The binder covered a largely hydrophobic, helical surface, flanked by loops and both chain ends, on a death-on-curing family toxin from a type II toxin-antitoxin system of a Gemmatimonadota bacterium. The binder was a 122-residue nanobody, numbered sequentially rather than by an antibody scheme. All structures and binding outcomes described here were computed, not measured.

Target: MLGVRDADALEAVLVRARQKWHYDADADLAGLAAAYGFGLATAHPFNDGNKRIALLTMAVFLGLNGKALDATEPELVQVITALAAGSLKEPQLAAWVRDHMVRLSL

Starting design: QVQLVESGGGLVQAGGSLRLSCAASGSTSGDVVFGWYRQAPGKQRELVAVIIVPSLNMYADSVEGRSTISSDNAKNTVYLQLSSLKPEDTAVYYCNAFALESFDSTDPLAYWGQGTQVTVSS

The two are predicted to dock like this:
Amino acid sequence: MLGVRDADALEAVLVRARQKWHYDADADLAGLAAAYGFGLATAHPFNDGNKRIALLTMAVFLGLNGKALDATEPELVQVITALAAGSLKEPQLAAWVRDHMVRLSL
Amino acid sequence: QVQLVESGGGLVQAGGSLRLSCAASGSTSGDVVFGWYRQAPGKQRELVAVIIVPSLNMYADSVEGRSTISSDNAKNTVYLQLSSLKPEDTAVYYCNAFALESFDSTDPLAYWGQGTQVTVSS
Repeated sequence: MLGVRDADALEAVLVRARQKWHYDADADLAGLAAAYGFGLATAHPFNDGNKRIALLTMAVFLGLNGKALDATEPELVQVITALAAGSLKEPQLAAWVRDHMVRLSL
Repeated sequence: QVQLVESGGGLVQAGGSLRLSCAASGSTSGDVVFGWYRQAPGKQRELVAVIIVPSLNMYADSVEGRSTISSDNAKNTVYLQLSSLKPEDTAVYYCNAFALESFDSTDPLAYWGQGTQVTVSS
């Protein structure tokens, strides 16, 4: 069941990503997606499903901007597990997104 | 099997508002994520809005500030409220749903409705 465990943590993640979009001249789509993914995976704002919601939010953000992730399910699991364990940091996640981001074709 | 039926489209003057509805029926084995897409004549289908969980909604820049996605779980219905409509918003609007239990649940072709036409006259 997908309930909010920490509403302040959720809001902080979302605000930080929006501020990055508005005030960081070097922000790109991959960096913004990584801000969402890293924030959600590490702040743990939901009772359950934080890793899955982090991946989904990254994909949805990219999709709203005409992009998709070109990665296999095992690659996605590996990335988000490394984020949750602390062995992959936000800049490395952004680099991974840049390497796997493709144009969305619907 | 999940069936999605869109409604609420129609002809509206520029500056007007419409509320689109997506009624879901059938059964799923888990939580479902809903999104709205649109396709204008001669253009590719584009993602407009997604409700990931009730507290986490995201919008395309083209409708940000002019649209609200919401849900009524008691009615198994998702809404897209559109306001300040422009001729550029003219399109067939589609509801989409996919199961949250898969890491591939971002596939926009999981379950689709038939679409509802929105026409904005100038």

Each variant was built on and compared with the working design, the best obtained up to that point. Substituted positions always belong to the binder.

## Variant 1

I to T at position 52 was paired with Y to K at 59, both in CDR2. I52 had packed against target L56, T57 and V60, while Y59 grazed target L64. With these substitutions, predicted binding fell sharply, and no reliable complex emerged. The smaller, polar threonine may have covered this hydrophobic patch poorly.

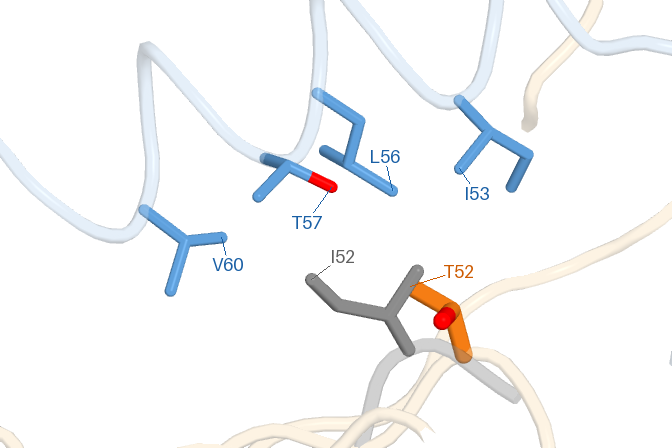
I to T at position 52 beside target I53, L56, T57 and V60, with old side chains gray, new ones orange and target residues blue. These views use one predicted model apiece and draw its polar contacts as dashes; the text follows the consensus of the predictions, so the two can differ.

## Variant 2

Tryptophan replaced both I52, on the same patch, and CDR3 residue L100, which had contacted target L2 and R52. The pair was a major setback for predicted binding and left the pose uncertain. Either bulky ring could have crowded the interface.

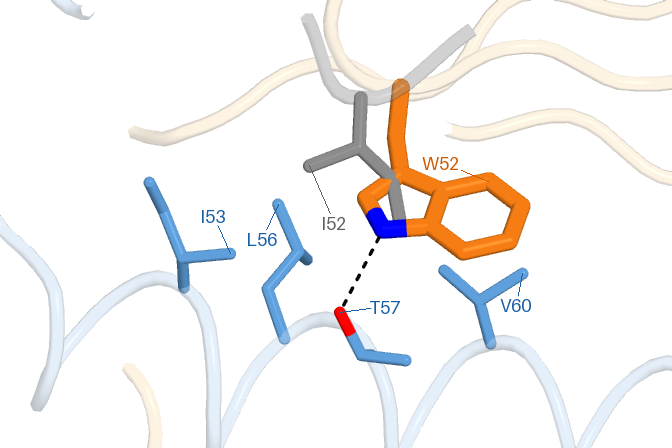
I to W at position 52, with target I53, L56, T57 and V60.

## Variant 3

M to F at position 58 accompanied F to Y at 103. M58 (CDR2) had reached target Y36, T57, V60, F61 and L64; F103 (CDR3) lay on target L55. Modelled binding was much weaker than in the working design. The binder shifted: F58 lost target V60 and F61, Y103 hydrogen-bonded to the backbone of target L69, and framework contacts with target G63 and L106 were lost. Flexible methionine perhaps fitted where a rigid ring could not.

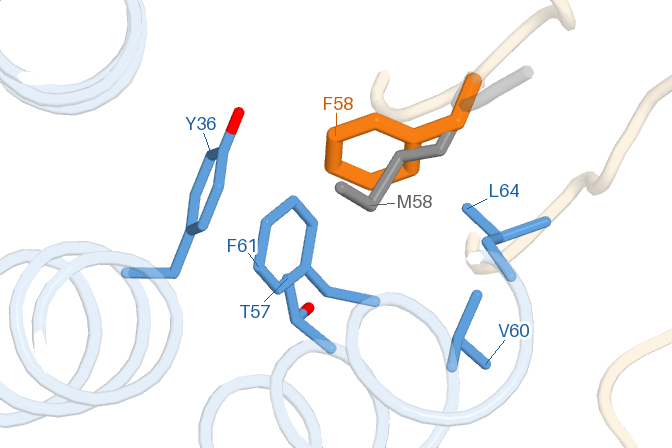
M to F at position 58, with target Y36, T57, V60, F61 and L64.

## Variant 4

The substitutions were M to W at position 58, Y to W at 59, L to Q at 100 and F to M at 103. The original residues had contacted the target around F61, L64, R52 and L55, respectively. This binder was predicted to attach far less firmly. With no dependable pose, the loss could not be traced to any one substitution.

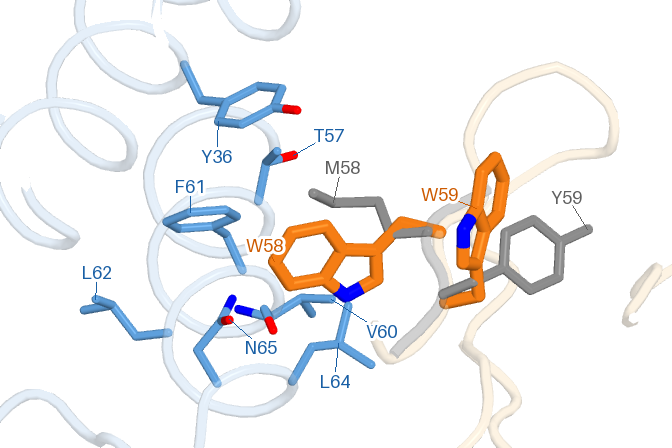
Tryptophans at positions 58 and 59, overlaid on the working design's pose near target Y36, V60, F61 and L64.

## Variant 5

I to Y at position 52, facing target L56, T57 and V60, came with E to Q at 101, a CDR3 residue that brushed target R52. Predicted binding dropped steeply, and the binder could not be placed with confidence. Tyrosine may have been too large, and glutamine removed a possible charge attraction.

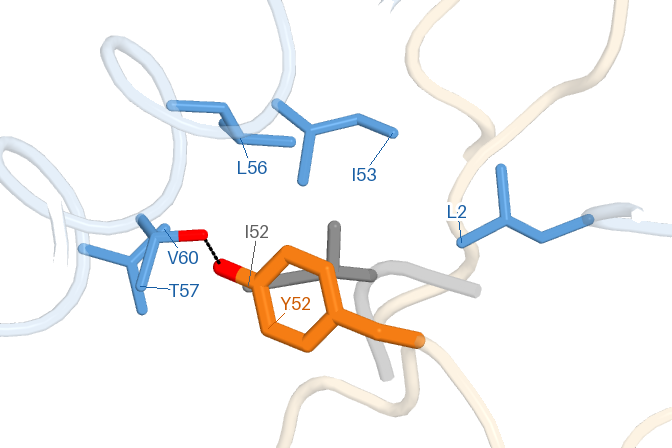
I to Y at position 52, with target I53, L56, T57 and V60.

## Variant 6

L to V at position 56 was combined with T to L at 106. Binder L56 (CDR2) had rested on target L14, whereas T106 (CDR3) had no stable contact. These changes were a large setback for modelled binding. V56 only skimmed target L10, F46 and T57, and binder L106 skimmed target L76. Valine was probably too short to reach target L14.

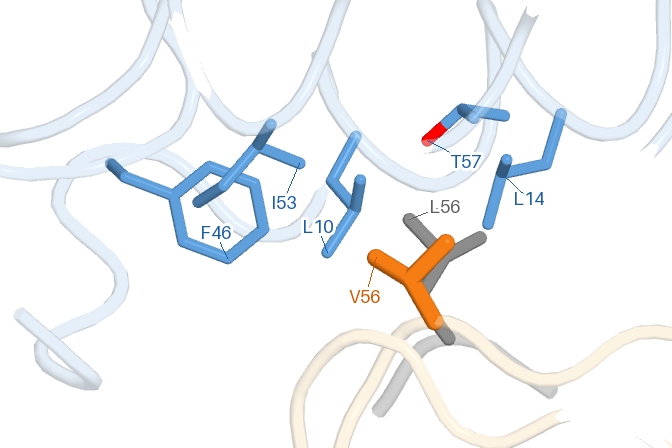
L to V at position 56, with target L10, L14, F46 and T57.

## Variant 7

G to D at position 30 (CDR1) and P to F at 108 (CDR3) altered residues with no lasting target contact. Predicted binding was stronger than in the working design, and both were carried forward. F108 packed against target V60 while D30 remained free, suggesting that added hydrophobic coverage helped, although neither was tested alone.

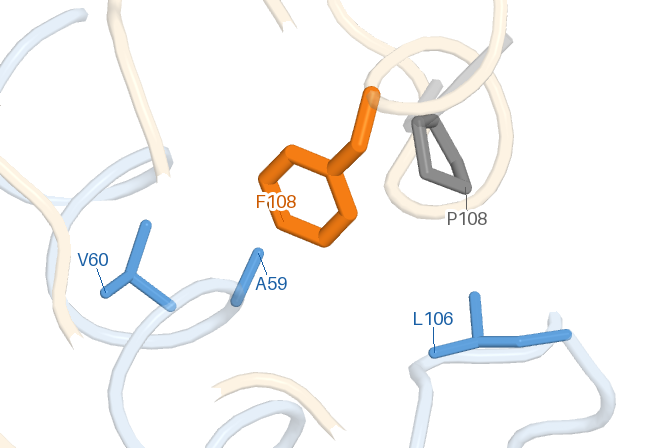
P to F at position 108, with target A59, V60 and L106.

## Variant 8

V to I at position 50 and P to W at 54 changed CDR2 residues that had lain against target V60 and M1, respectively. The binder was expected to attach much less firmly, and no credible pose was found. Extra bulk at either site, or loss of proline's backbone constraint, might have been responsible.

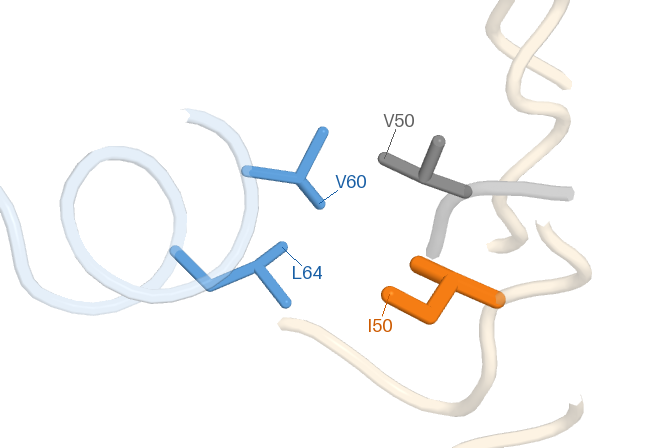
V to I at position 50, with target V60 and L64.

## Variant 9

This variant carried V to T at position 32, V to S at 53, S to D at 55 and D to F at 104. V53 had packed against target L2, F46 and I53, and S55 had grazed target V4, L10 and F46; V32 and D104 had no persistent contacts. Predicted binding rose, and all four entered the working design.

F104 settled on target E73 and L76, D55 met target V4, S53 made only light contact, and T32 stayed free. Binder D31 also gained a salt bridge with target R52, and binder L56 reached target F46. These gains plausibly outweighed the lost valine packing.

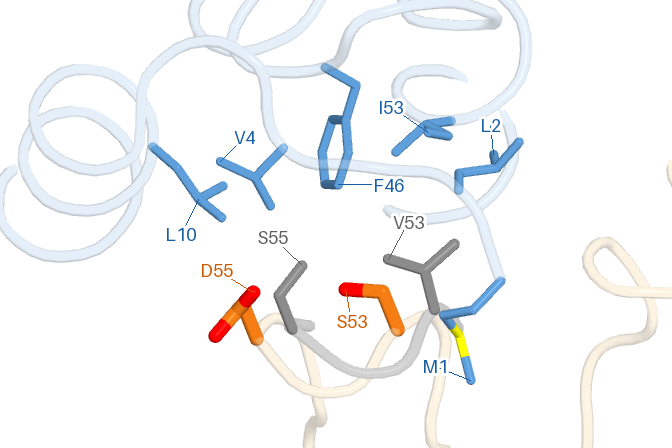
V to S at position 53 and S to D at 55, with target M1, L2, V4 and F46.

## Variant 10

The substitutions were D to Q at position 31, D to F at 55, F to W at 98 and F to G at 103. D31 had paired with target R52, D55 touched target V4, F98 by then lacked steady contact, and F103 covered target L55 and L56. The set was a setback for predicted binding. F55 kept target V4 and W98 reached target L56, but Q31 and G103 disengaged. Losing the ring at 103 probably exposed hydrophobic surface.

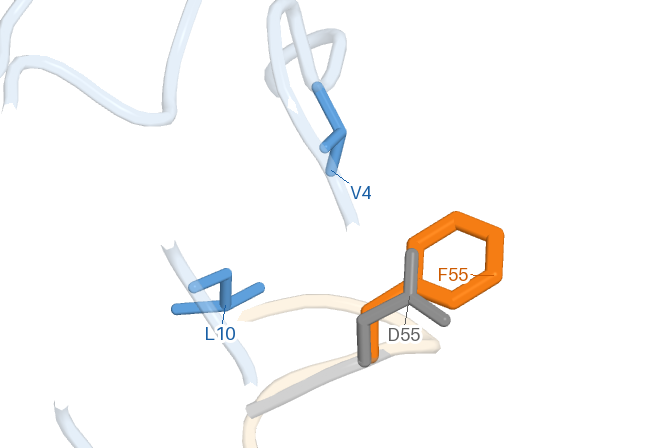
D to F at position 55, with target V4 and L10.

## Variant 11

V to F at position 50 and I to L at 52 were joined by F to W at 98 and L to Q at 100. V50 had touched target V60, I52 target T57 and V60, and L100 target L56; F98 was unengaged. Computed binding was far weaker than in the working design. F50, L52 and W98 all packed on the target, but Q100 only brushed target R52, and framework R45 and L47 lost target L106 and G63. The altered shapes may have disturbed the binder's seating.

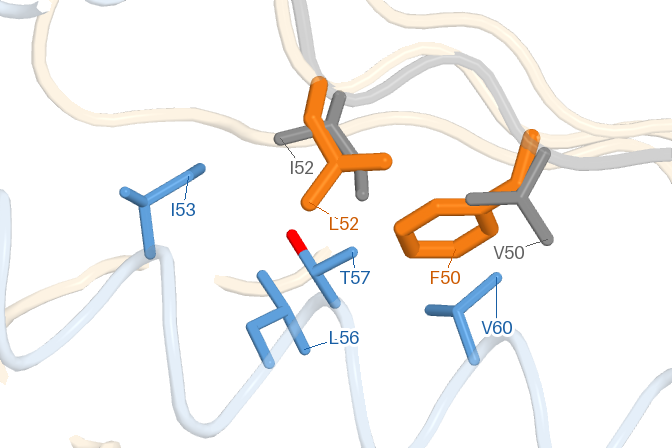
V to F at position 50 and I to L at 52, with target I53, L56, T57 and V60.

## Variant 12

P to N at position 54 replaced a residue lying on target M1, and F to P at 98 replaced one without steady contact. The binder was predicted to attach about as firmly, so the working design was kept. Neither new residue engaged the target, while binder F103 gained target V60. Neither original side chain appeared essential in this background.

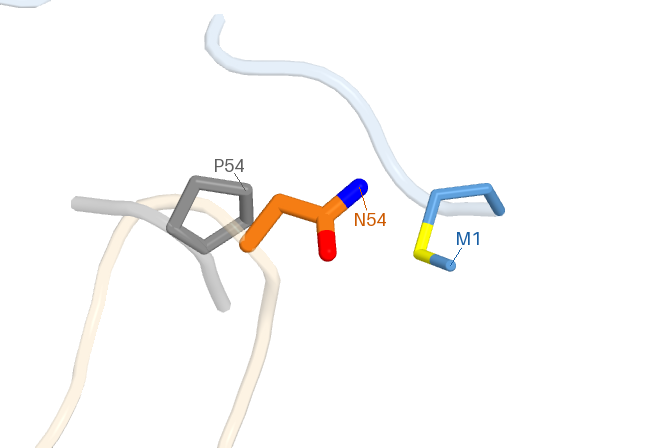
P to N at position 54, with target M1.

## Variant 13

D to W at position 30 accompanied D to K at 31. D30 had formed a backbone-to-backbone hydrogen bond with target M1, and D31 a salt bridge with target R52. With this pair, predicted binding fell markedly. Both interactions vanished, although W30 packed against target L2. Placing a positive lysine near the target's arginine was probably unfavorable.

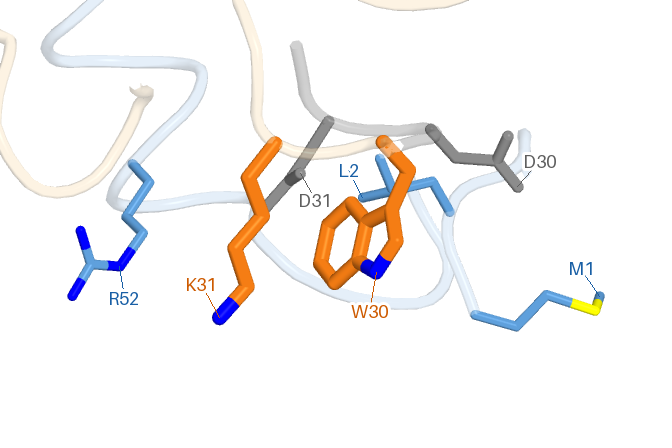
D to W at position 30 and D to K at 31, with target M1, L2 and R52.

## Variant 14

F to D at position 103 came with T to M at 106. F103 had covered target L55 and L56, while T106 grazed target L69 and L104. The change was a setback for modelled binding. M106 took over the leucines that F103 had covered, but D103 made no stable contact and binder F104 lost target L76. Methionine apparently could not compensate for exchanging a hydrophobic ring for a charge.

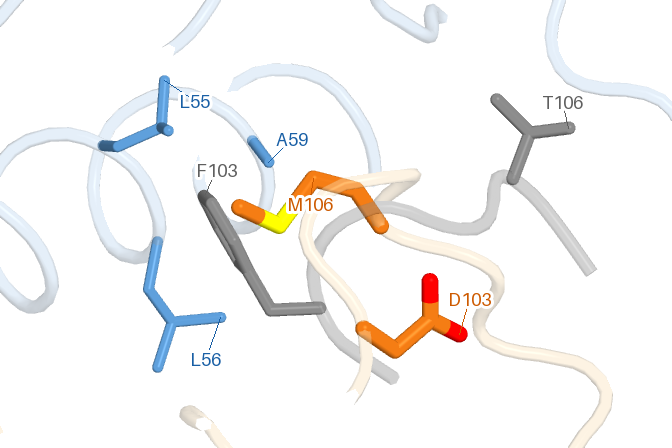
F to D at position 103 and T to M at 106 near target L55, L56 and A59, with the earlier binder overlaid on the new pose.

## Variant 15

F to L at position 104 was paired with T to P at 106. F104 had packed against target E73 and L76, and T106 had lightly touched target L69 and L104. Predicted binding was stronger than in the working design, and both were retained.

Binder L104 bridged target L55 and L76, while P106 grazed target E73. Binder D31 exchanged its salt bridge for packing on target M1 and a hydrogen bond to the backbone of target L2; binder I52 lost target V60. Leucine may have fitted the target's leucines better, and proline may have stiffened CDR3.

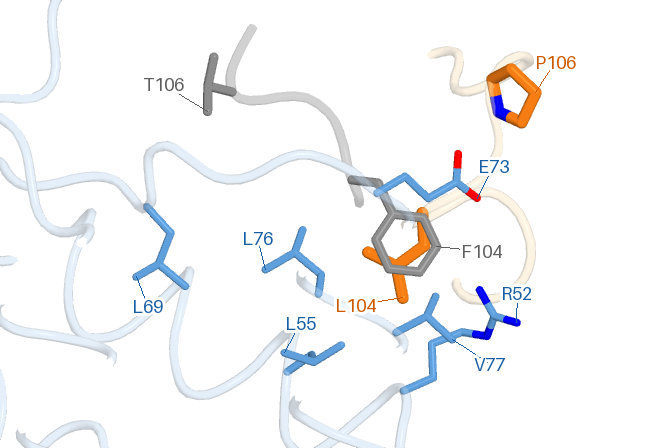
F to L at position 104 and T to P at 106, with target L55, E73 and L76.

## Variant 16

L to Y at position 56 and E to S at 101 accompanied two reversions, L to F at 104 and P to T at 106. Binder L56 had contacted target L14 and F46, and binder L104 target L55 and L76; E101 and P106 had brushed target R52 and E73, respectively. The binder was expected to attach less firmly. Y56 spread onto target L10 and I53 and hydrogen-bonded to target T57, but binder D31 lost its backbone bond to target L2. The contacts did not clearly explain the decline, which might simply have reflected the reversions.

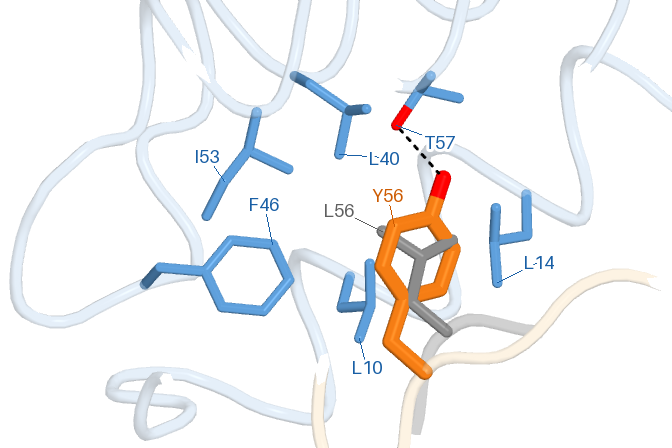
L to Y at position 56, with target L10, L14, F46, I53 and T57.

## Variant 17

I to K at position 52 was combined with F to W at 98. I52 had lain on target L56 and T57, and F98 was again touching target L56. Predicted binding fell sharply, leaving no trustworthy pose. Burying lysine's charge against this mostly nonpolar helix would probably have been costly.

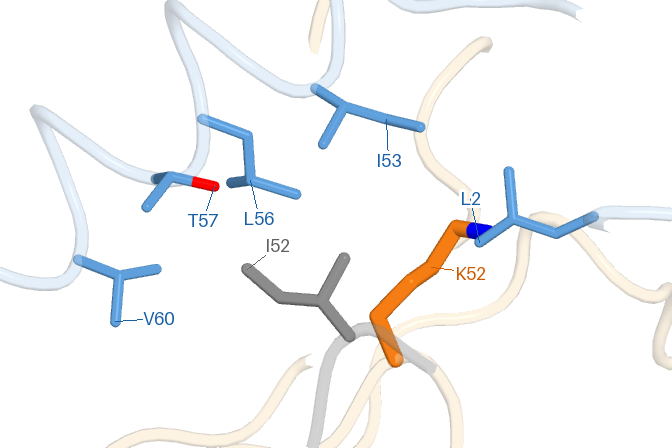
I to K at position 52, overlaid on the working design's pose near target L56, T57 and V60.

## Variant 18

The substitutions were L to T at position 56, Y to F at 59, E to L at 101 and F to V at 103. Binder L56 had contacted target L14 and F46, while Y59 and E101 grazed target L64 and R52. F103 had packed on target R52, L55 and L56, with a backbone hydrogen bond to the arginine. The set was a severe setback for predicted binding, and the pose was unresolved. Shorter side chains at 56 and 103 may have left gaps.

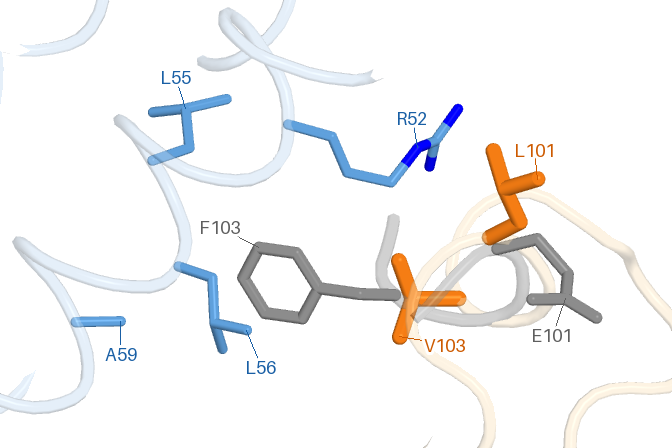
E to L at position 101 and F to V at 103, overlaid on the working design's pose near target R52, L55 and L56.

## Variant 19

V to I at position 50 came with Y to Q at 59. V50 had packed against target V60, and Y59 had skimmed target L64. Modelled binding was weaker than in the working design. Both contacts persisted, but framework L47 lost target G63, and backbone bonding to target L2 passed from binder D31 to D30. A small change in seating was a possible cause.

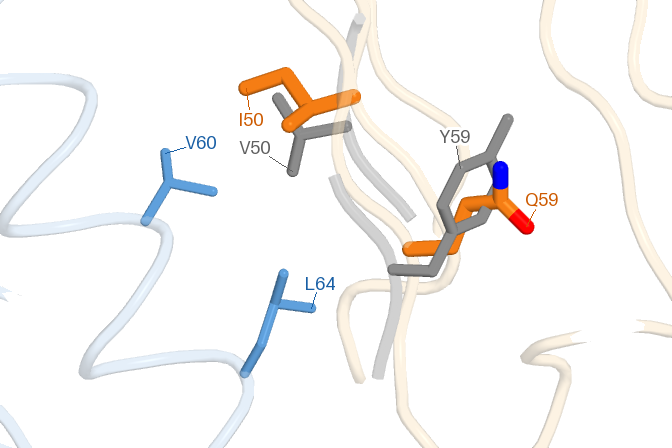
V to I at position 50 and Y to Q at 59, with target V60 and L64.

## The resulting interface

Variant 15 was the best design overall, with a confidently modelled interface and far better predicted binding than the start. It had acquired D30, T32, S53, D55, L104, P106 and F108.

Final design: QVQLVESGGGLVQAGGSLRLSCAASGSTSDDTVFGWYRQAPGKQRELVAVIISPDLNMYADSVEGRSTISSDNAKNTVYLQLSSLKPEDTAVYYCNAFALESFLSPDFLAYWGQGTQVTVSS

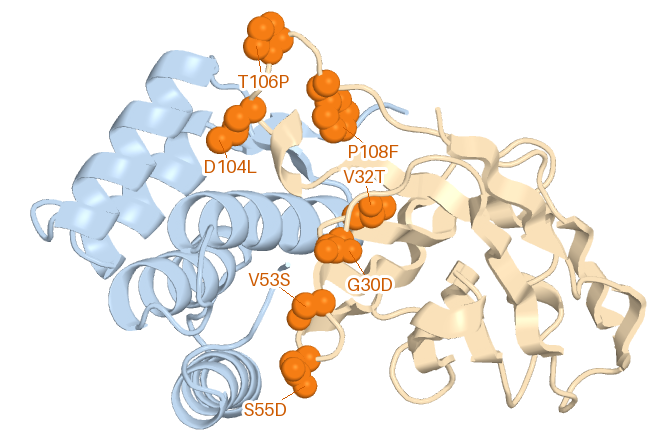
The final complex, with the target pale blue, the binder pale orange and side chains differing from the start as orange spheres.

Because substitutions always came in groups, preferences at single positions remained inferences. The predictions favored moderately sized hydrophobic side chains across the helical surface: binder V50 on target V60, I52 on target L56 and T57, flexible M58 among target Y36, T57, V60 and F61, and binder L56 reaching target L14 and F46. Framework Y37, R45 and L47 covered target G63, L64 and L106.

In CDR3, the models favored L100 near target L2, R52 and I53, an aromatic F103 over target L55 and L56, and leucine at 104 against target L55 and L76, accompanied by P106 and F108. Aspartates at binder positions 30 and 31 suited the target's N-terminus and nearby R52, although the salt bridge itself was dispensable.

The predictions argued against charge or aromatic bulk at binder position 52, rings at 58, larger residues at 50, shorter ones at 56 or 103, and positive charge at 31. They favored preserving the close hydrophobic fit of the center while extending coverage from CDR3.